Biochemist: The target is a GADD45 alpha-like protein (growth arrest and DNA damage-inducible) from Cecidomyiini, and the binder is a nanobody.

Target sequence: MVATNYLSEAKKPMVSIGHKIRAALWCAQVERRLIIGLNEAVKMLSKAPNNSLFCILAPANGDTSTHIQEVLLEAYCYENDIYIIKVDAAEKLTRILGTRRPESCCLIQKSVINAADITAIEGELIDYCEEIWNEPNETPIDLP

Starting nanobody: EVQLVESGGGLVQAGGSLRLSCVASGITSGLYGMAWYRQPPGNERDWVATISRFKPRYADSVKGRFTVSRDNAKNTLYLQMNSLEPEDTATYYCWDQRRKIWGQGTLVTVSS

Here is the predicted structure of the unmutated complex.
């Protein structure tokens, strides 16, 4: 089967960023590269922040402790070149992850199999993240 | 505190080449999400190229002629400019997109 590079062909239909996030999450899950949960993400980043590539963050109805952990998480990401992707709903993220408990956060770790390489989908997400750094708004991404 | 200092500008004849450097001080992470802009005399600042963690991106007017690269050990971003045209005459600026910091600029003049 010839794998097509959808981004290299003129006038191809655009796959939404939300679908690309789902694809990246699924790929990372199969490869056991996900850290799921806000507390678990904060703990991982405090120990080994260089292993993470993306932080997917959904709104949470949490107390002050949850808010403090979210602030800490974002600071770790900023300091360690981890791309934060804000998504629209924790329930949608939970469904994509397939977890029983509601989840508002997960980390996508770097691939160990492709040591220096970033997957094509992950590269598209990086391009998106870096492009929105020039934009003033931060509208959460609609997950499917 | 992060500071960006460009260098390598000068006068060059059309068809020639120049290599610009942007030394970033105070950065403790990789050189990602940084860009080159240029401001032609009397005009607005235009995007030229972005160095990304994944793939570099280029304005249509410079594709195939300009190449961005980075040396993280030296905290330096480069812009290799080949096949220069008089329309490339501008002050070239290094831009850190995450930190919203501009360099001081380096002047490139391309003569006929």
């Amino acid at each position: 089967m010839v794998a097509t590079n959808y981004l290299s062909e003129a006038k191809k239909p655009m796959v939404s960023i939300g679908h690309k996030i789902r694809a990246a999450l699924w790929c990372a899950q199969v490869e056991r590269r996900l850290i799921i949960g806000l507390n678990e993400a904060v703990k991982m980043l405090s120990k080994a922040p260089n292993n993470s590539l993306f932080c997917i963050l959904a709104p949470a109805n949490g107390d002050t402790s949850t808010h403090i952990q979210e602030v800490l998480l974002e600071a770790y990401c900023y300091e360690n070149d981890i791309y934060i992707i804000k998504v629209d709903a924790a329930e949608k993220l939970t469904r994509i992850l397939g977890t029983r408990r509601p989840e508002s956060c997960c980390l996508i770790q770097k691939s160990v199999i492709n040591a220096a390489d970033i997957t094509a989908i992950e590269g598209e997400l990086i391009d998106y993240c870096e492009e929105i750094w020039n934009e003033p708004n931060e509208t959460p991404i609609d997950l499917p | 505190e992060v500071q960006l200092v460009e260098s390598g500008g000068g006068l060059v004849q059309a068809g020639g080449s120049l290599r610009l450097s942007c030394v970033a001080s105070g950065i403790t992470s990789g050189l990602y999400g940084m860009a080159w802009y240029r401001q032609p005399p009397g005009n607005e600042r235009d995007w030229v190229a972005t160095i990304s963690r994944f793939k570099p991106r280029y304005a249509d007017s410079v594709k195939g002629r300009f190449t961005v690269s980075r040396d993280n050990a030296k905290n330096t971003l480069y812009l290799q400019m080949n096949s220069l045209e008089p329309e490339d005459t501008a002050t070239y600026y290094c831009w850190d997109q995450r930190r919203k910091i501009w360099g001081q600029g380096t002047l490139v003049t391309v003569s006929s």

Where is the site?

Structural biologist: It is a largely helical, acidic surface, including target residues G123 to N134 and the patch around Y78, D81 and Y83. The nanobody starts with CDR1 beside target D81, CDR2 reaching target I118, D127 and E130, and CDR3 against target Y78, W133 and N134. Numbering is sequential along each chain, without an antibody scheme. However plausible they seem, all structures and binding effects here are computed rather than measured.

Biochemist: The first trial makes R53K and F54R in CDR2, with R98Y in CDR3. What happens?

Structural biologist: A large predicted loss, so the starting design stays. Binder R53 lies against target Y83, F54 covers target I118 and G123, and R98 forms a salt bridge with target D81. The variant cannot be placed reliably, but putting charge on a nonpolar patch and removing a salt bridge are both plausible costs.

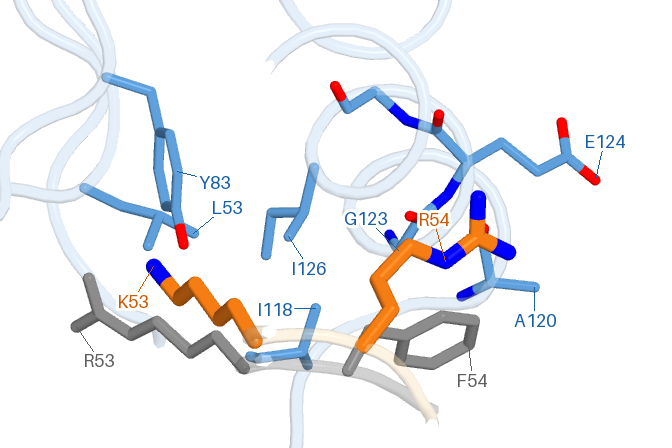
R53K and F54R laid onto the earlier pose near target Y83, I118 and G123, with old side chains gray, new ones orange and target residues blue. Dashes in these pictures mark polar contacts in a single prediction; the text counts only contacts that most of the models share.

Biochemist: What about Y32F in CDR1, with Q97G and R98K?

Structural biologist: Predicted affinity is higher, and this becomes the best design so far. Binder K98 keeps arginine's salt bridge to target D81 and hydrogen bond to the Y78 backbone, and rests against Y78 as well as W133. Binder F32 gives up packing against target D81, and G97 loses glutamine's contacts with target E130 and N134. The pose shifts, letting the backbone of binder G33 bond to target E130. No single change can take the credit.

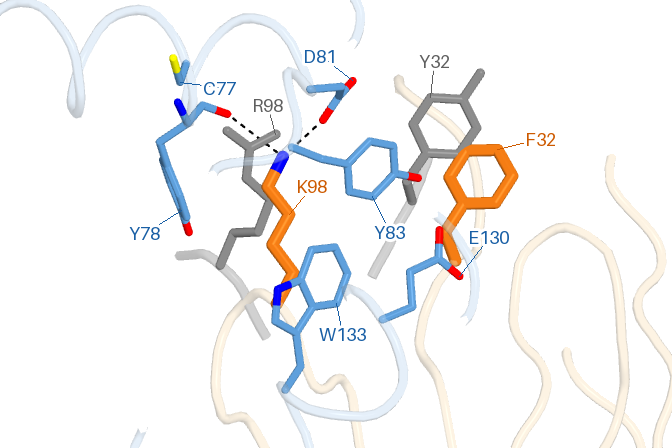
R98K and Y32F with target Y78, D81, E130 and W133.

Biochemist: On that design, how do F54R, K55R and G97D fare?

Structural biologist: They underperform badly in silico and are dropped. Binder F54 now sits on target G123, I126 and D127, while K55 only brushes target D127 and G97 grazes target W133. No dependable pose emerges. Arginine may replace the ring poorly, and aspartate may be unwelcome on an acidic surface.

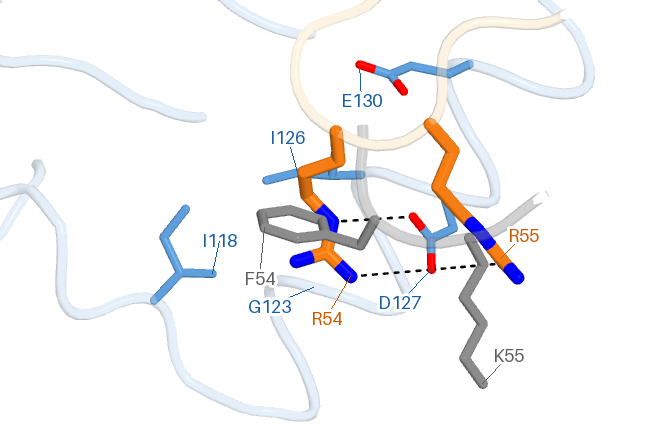
F54R and K55R with target G123, I126 and D127.

Biochemist: And F54N with K98Y?

Structural biologist: That is expected to be a much weaker binder. Its placement is uncertain, so I can only infer why: asparagine offers less nonpolar surface to target I126, and tyrosine cannot replace lysine's charge beside target D81.

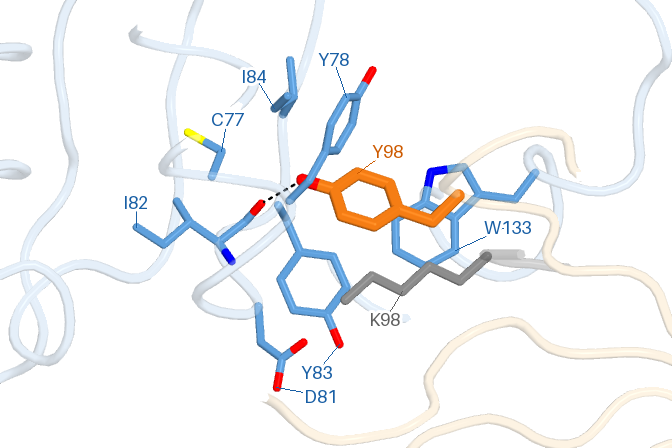
K98Y with target Y78, D81 and W133.

Biochemist: What do F32L and F54I do?

Structural biologist: Predicted affinity is lower, so neither is kept. Binder L32 gains packing and a backbone hydrogen bond with target D81. Binder I54 still touches target G123 and I126 but loses D127. The pose shifts, and binder G33 loses its bond to target E130. A branched side chain may fit this helix less well than a flat ring.

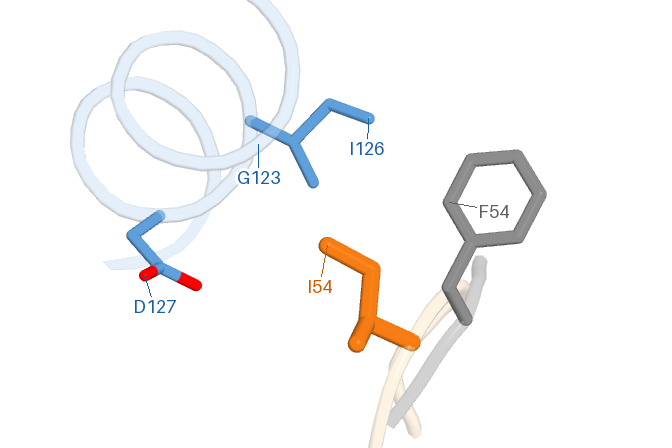
F54I near target G123, I126 and D127, with the old binder laid onto the new pose.

Biochemist: How about W95Q and K98I, both in CDR3?

Structural biologist: The pair is predicted to be strongly deleterious. Binder W95 hydrogen-bonds to target N134, and K98 pairs with target D81. Glutamine might not reach as the indole does, and isoleucine has no charge, though there is no trustworthy pose to check.

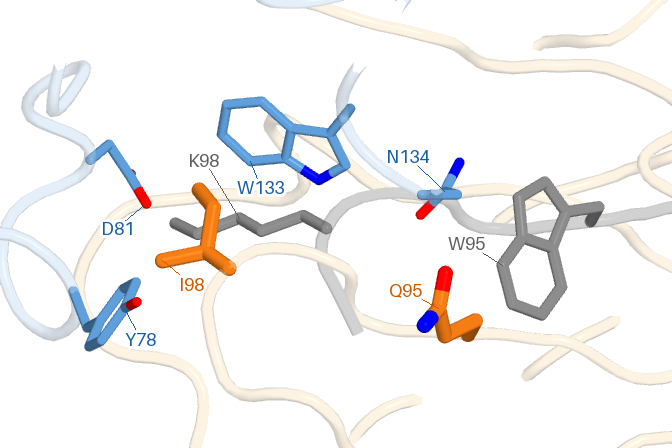
K98I and W95Q with target Y78, D81, W133 and N134.

Biochemist: What follows from S29I in CDR1, with G97L?

Structural biologist: A large predicted loss, with no settled pose. Binder S29 and G97 only skim target D81 and W133, respectively, so the contacts explain little. Added bulk may obstruct this binding arrangement.

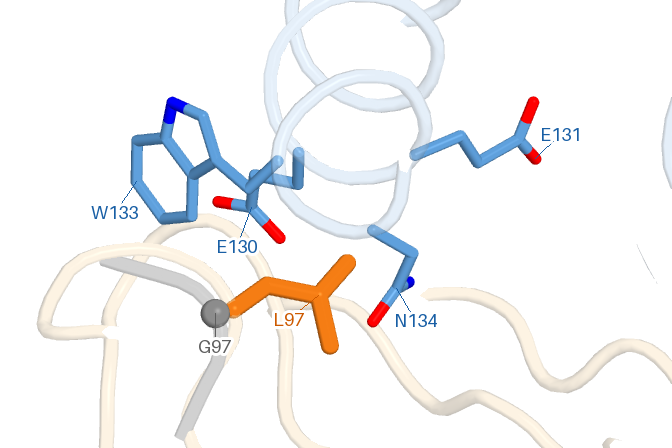
G97L laid onto the earlier pose near target E130, W133 and N134.

Biochemist: The next trial combines G33D, F54I and R57Q. How does it do?

Structural biologist: Predicted affinity is far lower, and the binding geometry is unresolved. The backbone of binder G33 bonds to target E130, so aspartate there could bring like charges together. Glutamine cannot keep binder R57's salt bridge to target E131, and the F54 ring is gone too.

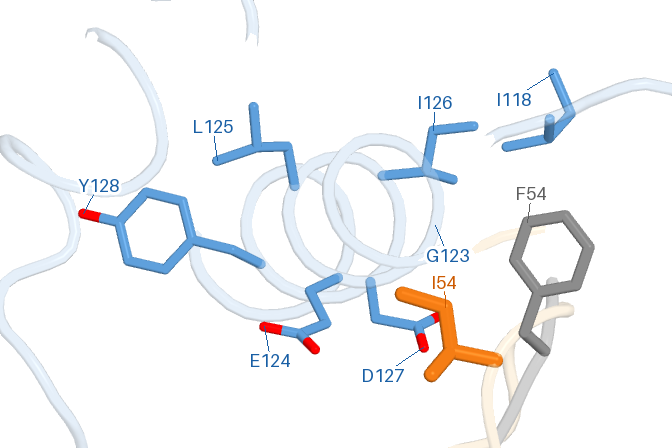
F54I laid onto the earlier pose near target I118, G123, I126 and D127.

Biochemist: And S29K with G33H?

Structural biologist: This variant underperforms heavily in silico and has no convincing pose. Lysine near target D81 looks reasonable, but histidine may crowd the close approach of the binder's backbone to target E130. The effects cannot be separated.

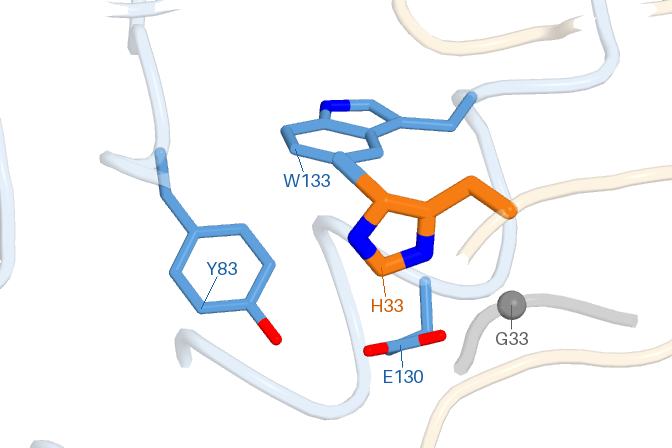
G33H with target Y83, E130 and W133.

Biochemist: What about F32Y, restoring the original residue, with R53F?

Structural biologist: A much weaker binder is expected. Binder F32 makes only glancing contact, whereas R53 hydrogen-bonds to target Y83 and leans on I126. Phenylalanine would lose that side-chain bond and a positive charge near the target's acids, though the variant's own contacts are uncertain.

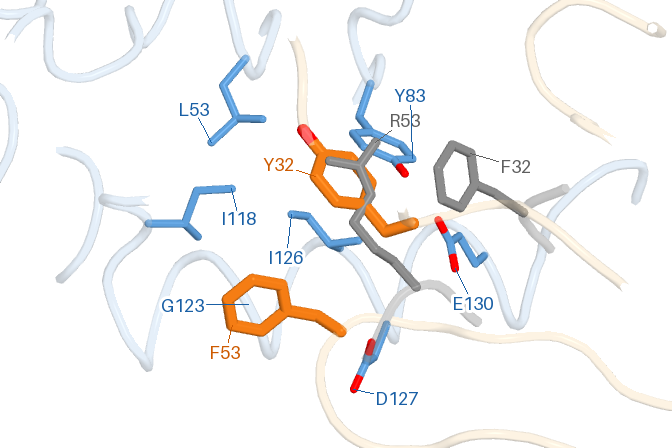
R53F and F32Y with target Y83, I126, D127 and E130.

Biochemist: How do F54L and R57E compare with the best design so far?

Structural biologist: They bring a large predicted loss, without a credible pose. Binder R57 contacts target A10 and pairs with E131, so glutamate probably turns attraction into repulsion. Leucine may also cover target G123 and I126 less well than phenylalanine.

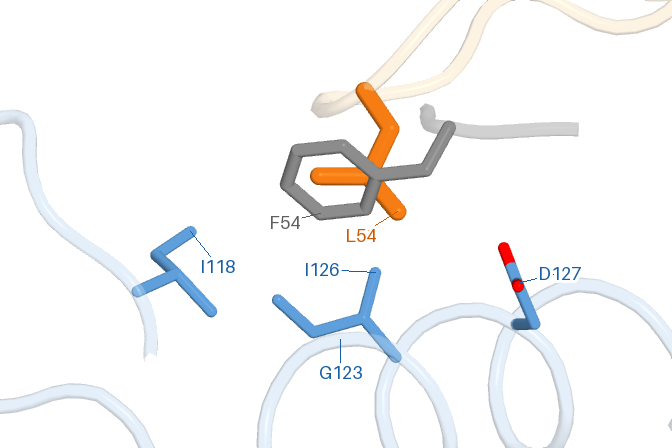
F54L with target I118, G123, I126 and D127.

Biochemist: And I51N, R57S and K98W together?

Structural biologist: They are predicted to be highly deleterious, so the second trial's design still stands. Binder I51 has no stable target contact, but R57 and K98 form salt bridges with target E131 and D81. Removing those charges could explain why no clear pose appears.

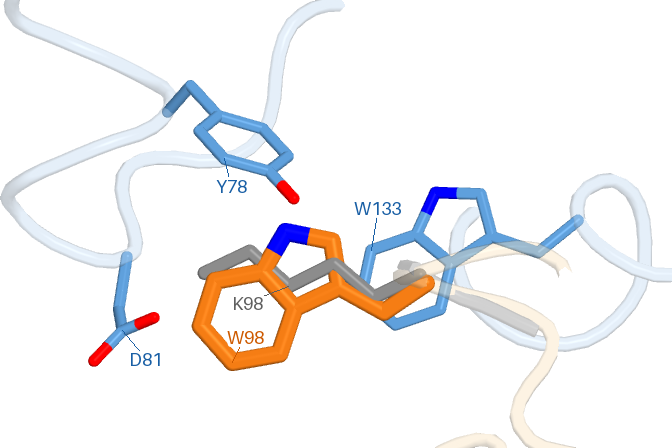
K98W laid onto the earlier pose near target Y78, D81 and W133.

Biochemist: What happens with F32L and S52A?

Structural biologist: A predicted gain, and both are carried forward. Binder L32 nestles against target D81, E130 and W133, where phenylalanine hardly made contact. Binder A52 loses serine's hydrogen bond to target D127 but stays against D127 and E130. The backbone of binder K55 gains a bond to target D127, while R53 loses its bond to target Y83. Leucine's closer fit may help, which would point to F54I as the problem in their earlier pairing, but neither is isolated.

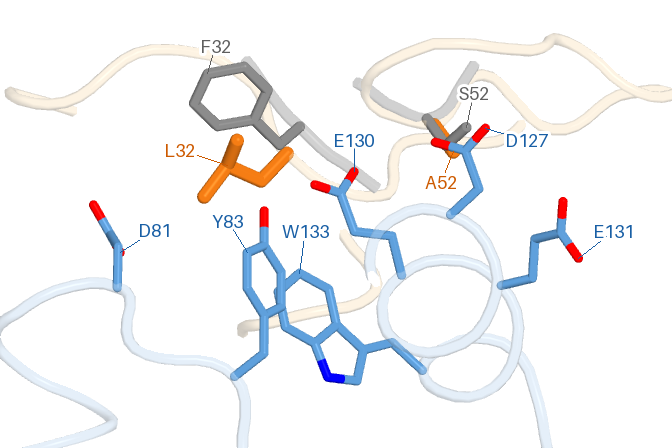
S52A and F32L with target D81, D127, E130 and W133.

Biochemist: From there, what do I51V and F54I do?

Structural biologist: Predicted affinity is much lower, and both are discarded. Binder F54 spans target I118, G123, I126 and D127, whereas isoleucine keeps only I126. Binder position 51 has little contact either way. The pose shifts, and binder G33 and A52 lose their hold on target E130, suggesting that the ring helps seat the surrounding loops.

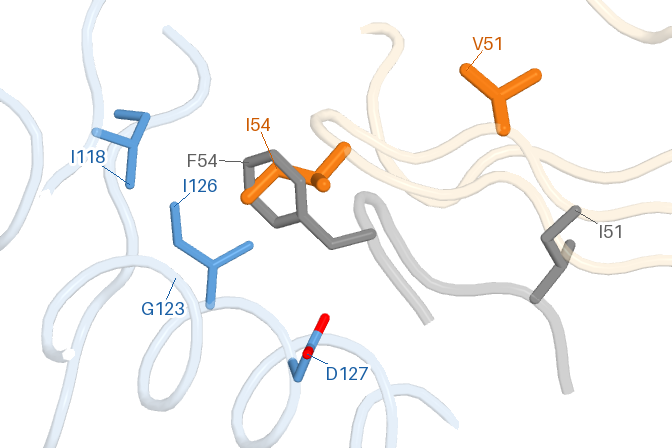
F54I and I51V with target I118, G123, I126 and D127.

Biochemist: And A52S with P56T, both in CDR2?

Structural biologist: This outperforms the best design so far in silico and replaces it. Binder S52 regains its hydrogen bond to target D127, while the backbone bond from binder K55 to that residue goes. Neither proline nor threonine at binder position 56 holds a steady target contact. Threonine might relax the loop, but the contacts do not settle the cause.

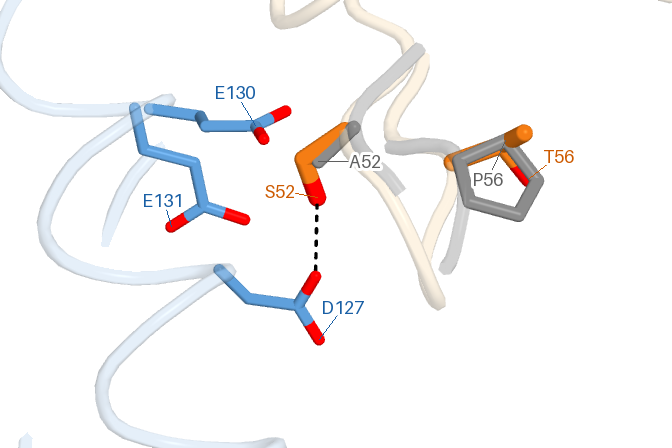
A52S and P56T with target D127, E130 and E131.

Biochemist: What about L32Q, A59I and K98L?

Structural biologist: A large predicted loss, so none is kept. Binder Q32 hydrogen-bonds to target D81, I59 settles against target E9, and new contacts appear with target A3 and N5. Binder L98 still lies against target Y78 and W133, but loses the D81 salt bridge and the bond to the Y78 backbone. Those polar interactions may matter more than the added contacts.

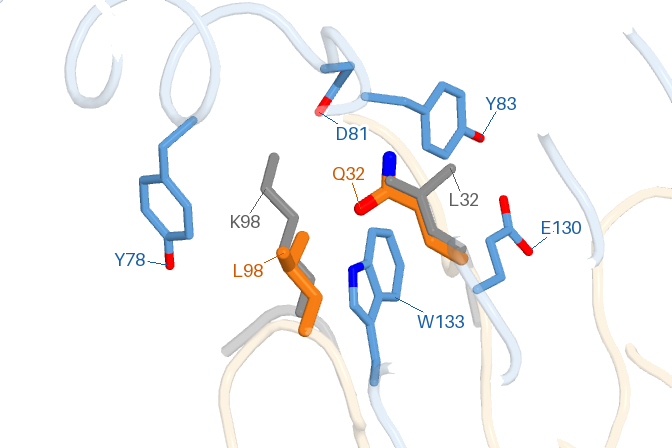
L32Q and K98L with target Y78, D81 and W133.

Biochemist: Which design is best overall?

Structural biologist: The one carrying Y32L, P56T, Q97G and R98K, with its original S52 restored. It is expected to be a far stronger binder than the start, and its interface is predicted with confidence.

Final nanobody: EVQLVESGGGLVQAGGSLRLSCVASGITSGLLGMAWYRQPPGNERDWVATISRFKTRYADSVKGRFTVSRDNAKNTLYLQMNSLEPEDTATYYCWDGKRKIWGQGTLVTVSS

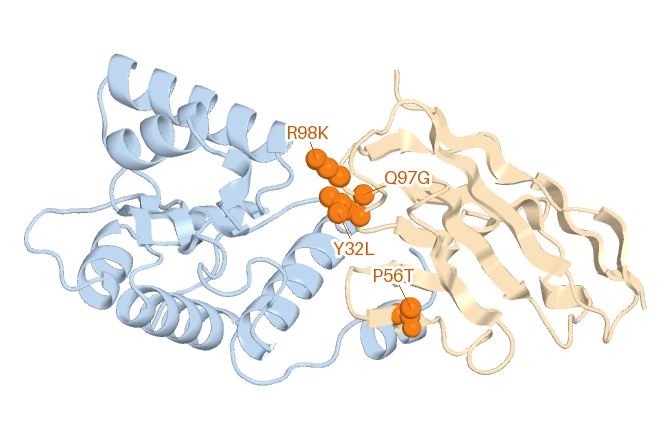
The whole final complex, with the target pale blue, the binder pale orange and side chains that differ from the start as orange spheres.

Biochemist: So what does this target want from a binder?

Structural biologist: Every trial combines changes, so preferences at single positions are inferences. The predictions favor positive side chains facing the target's acids: binder K98 at target D81, where it also fits against Y78 and W133, and binder K55 and R57 at target E131. They favor phenylalanine at binder position 54, over target I118, G123 and I126, with binder R53 alongside. Every variant replacing that ring underperforms in silico, even with another hydrophobic residue.

They also favor leucine at binder position 32, against target D81 and W133, and small residues where the loops approach target D127 and E130: glycine at 33 and serine or alanine at 52. Binder W95 and K100 add hydrogen bonds to target N134 and the W133 backbone. The predictions argue against an uncharged residue at binder position 98, removing or reversing the charge at 57, enlarging 33, and bringing new acidic side chains toward this already acidic surface.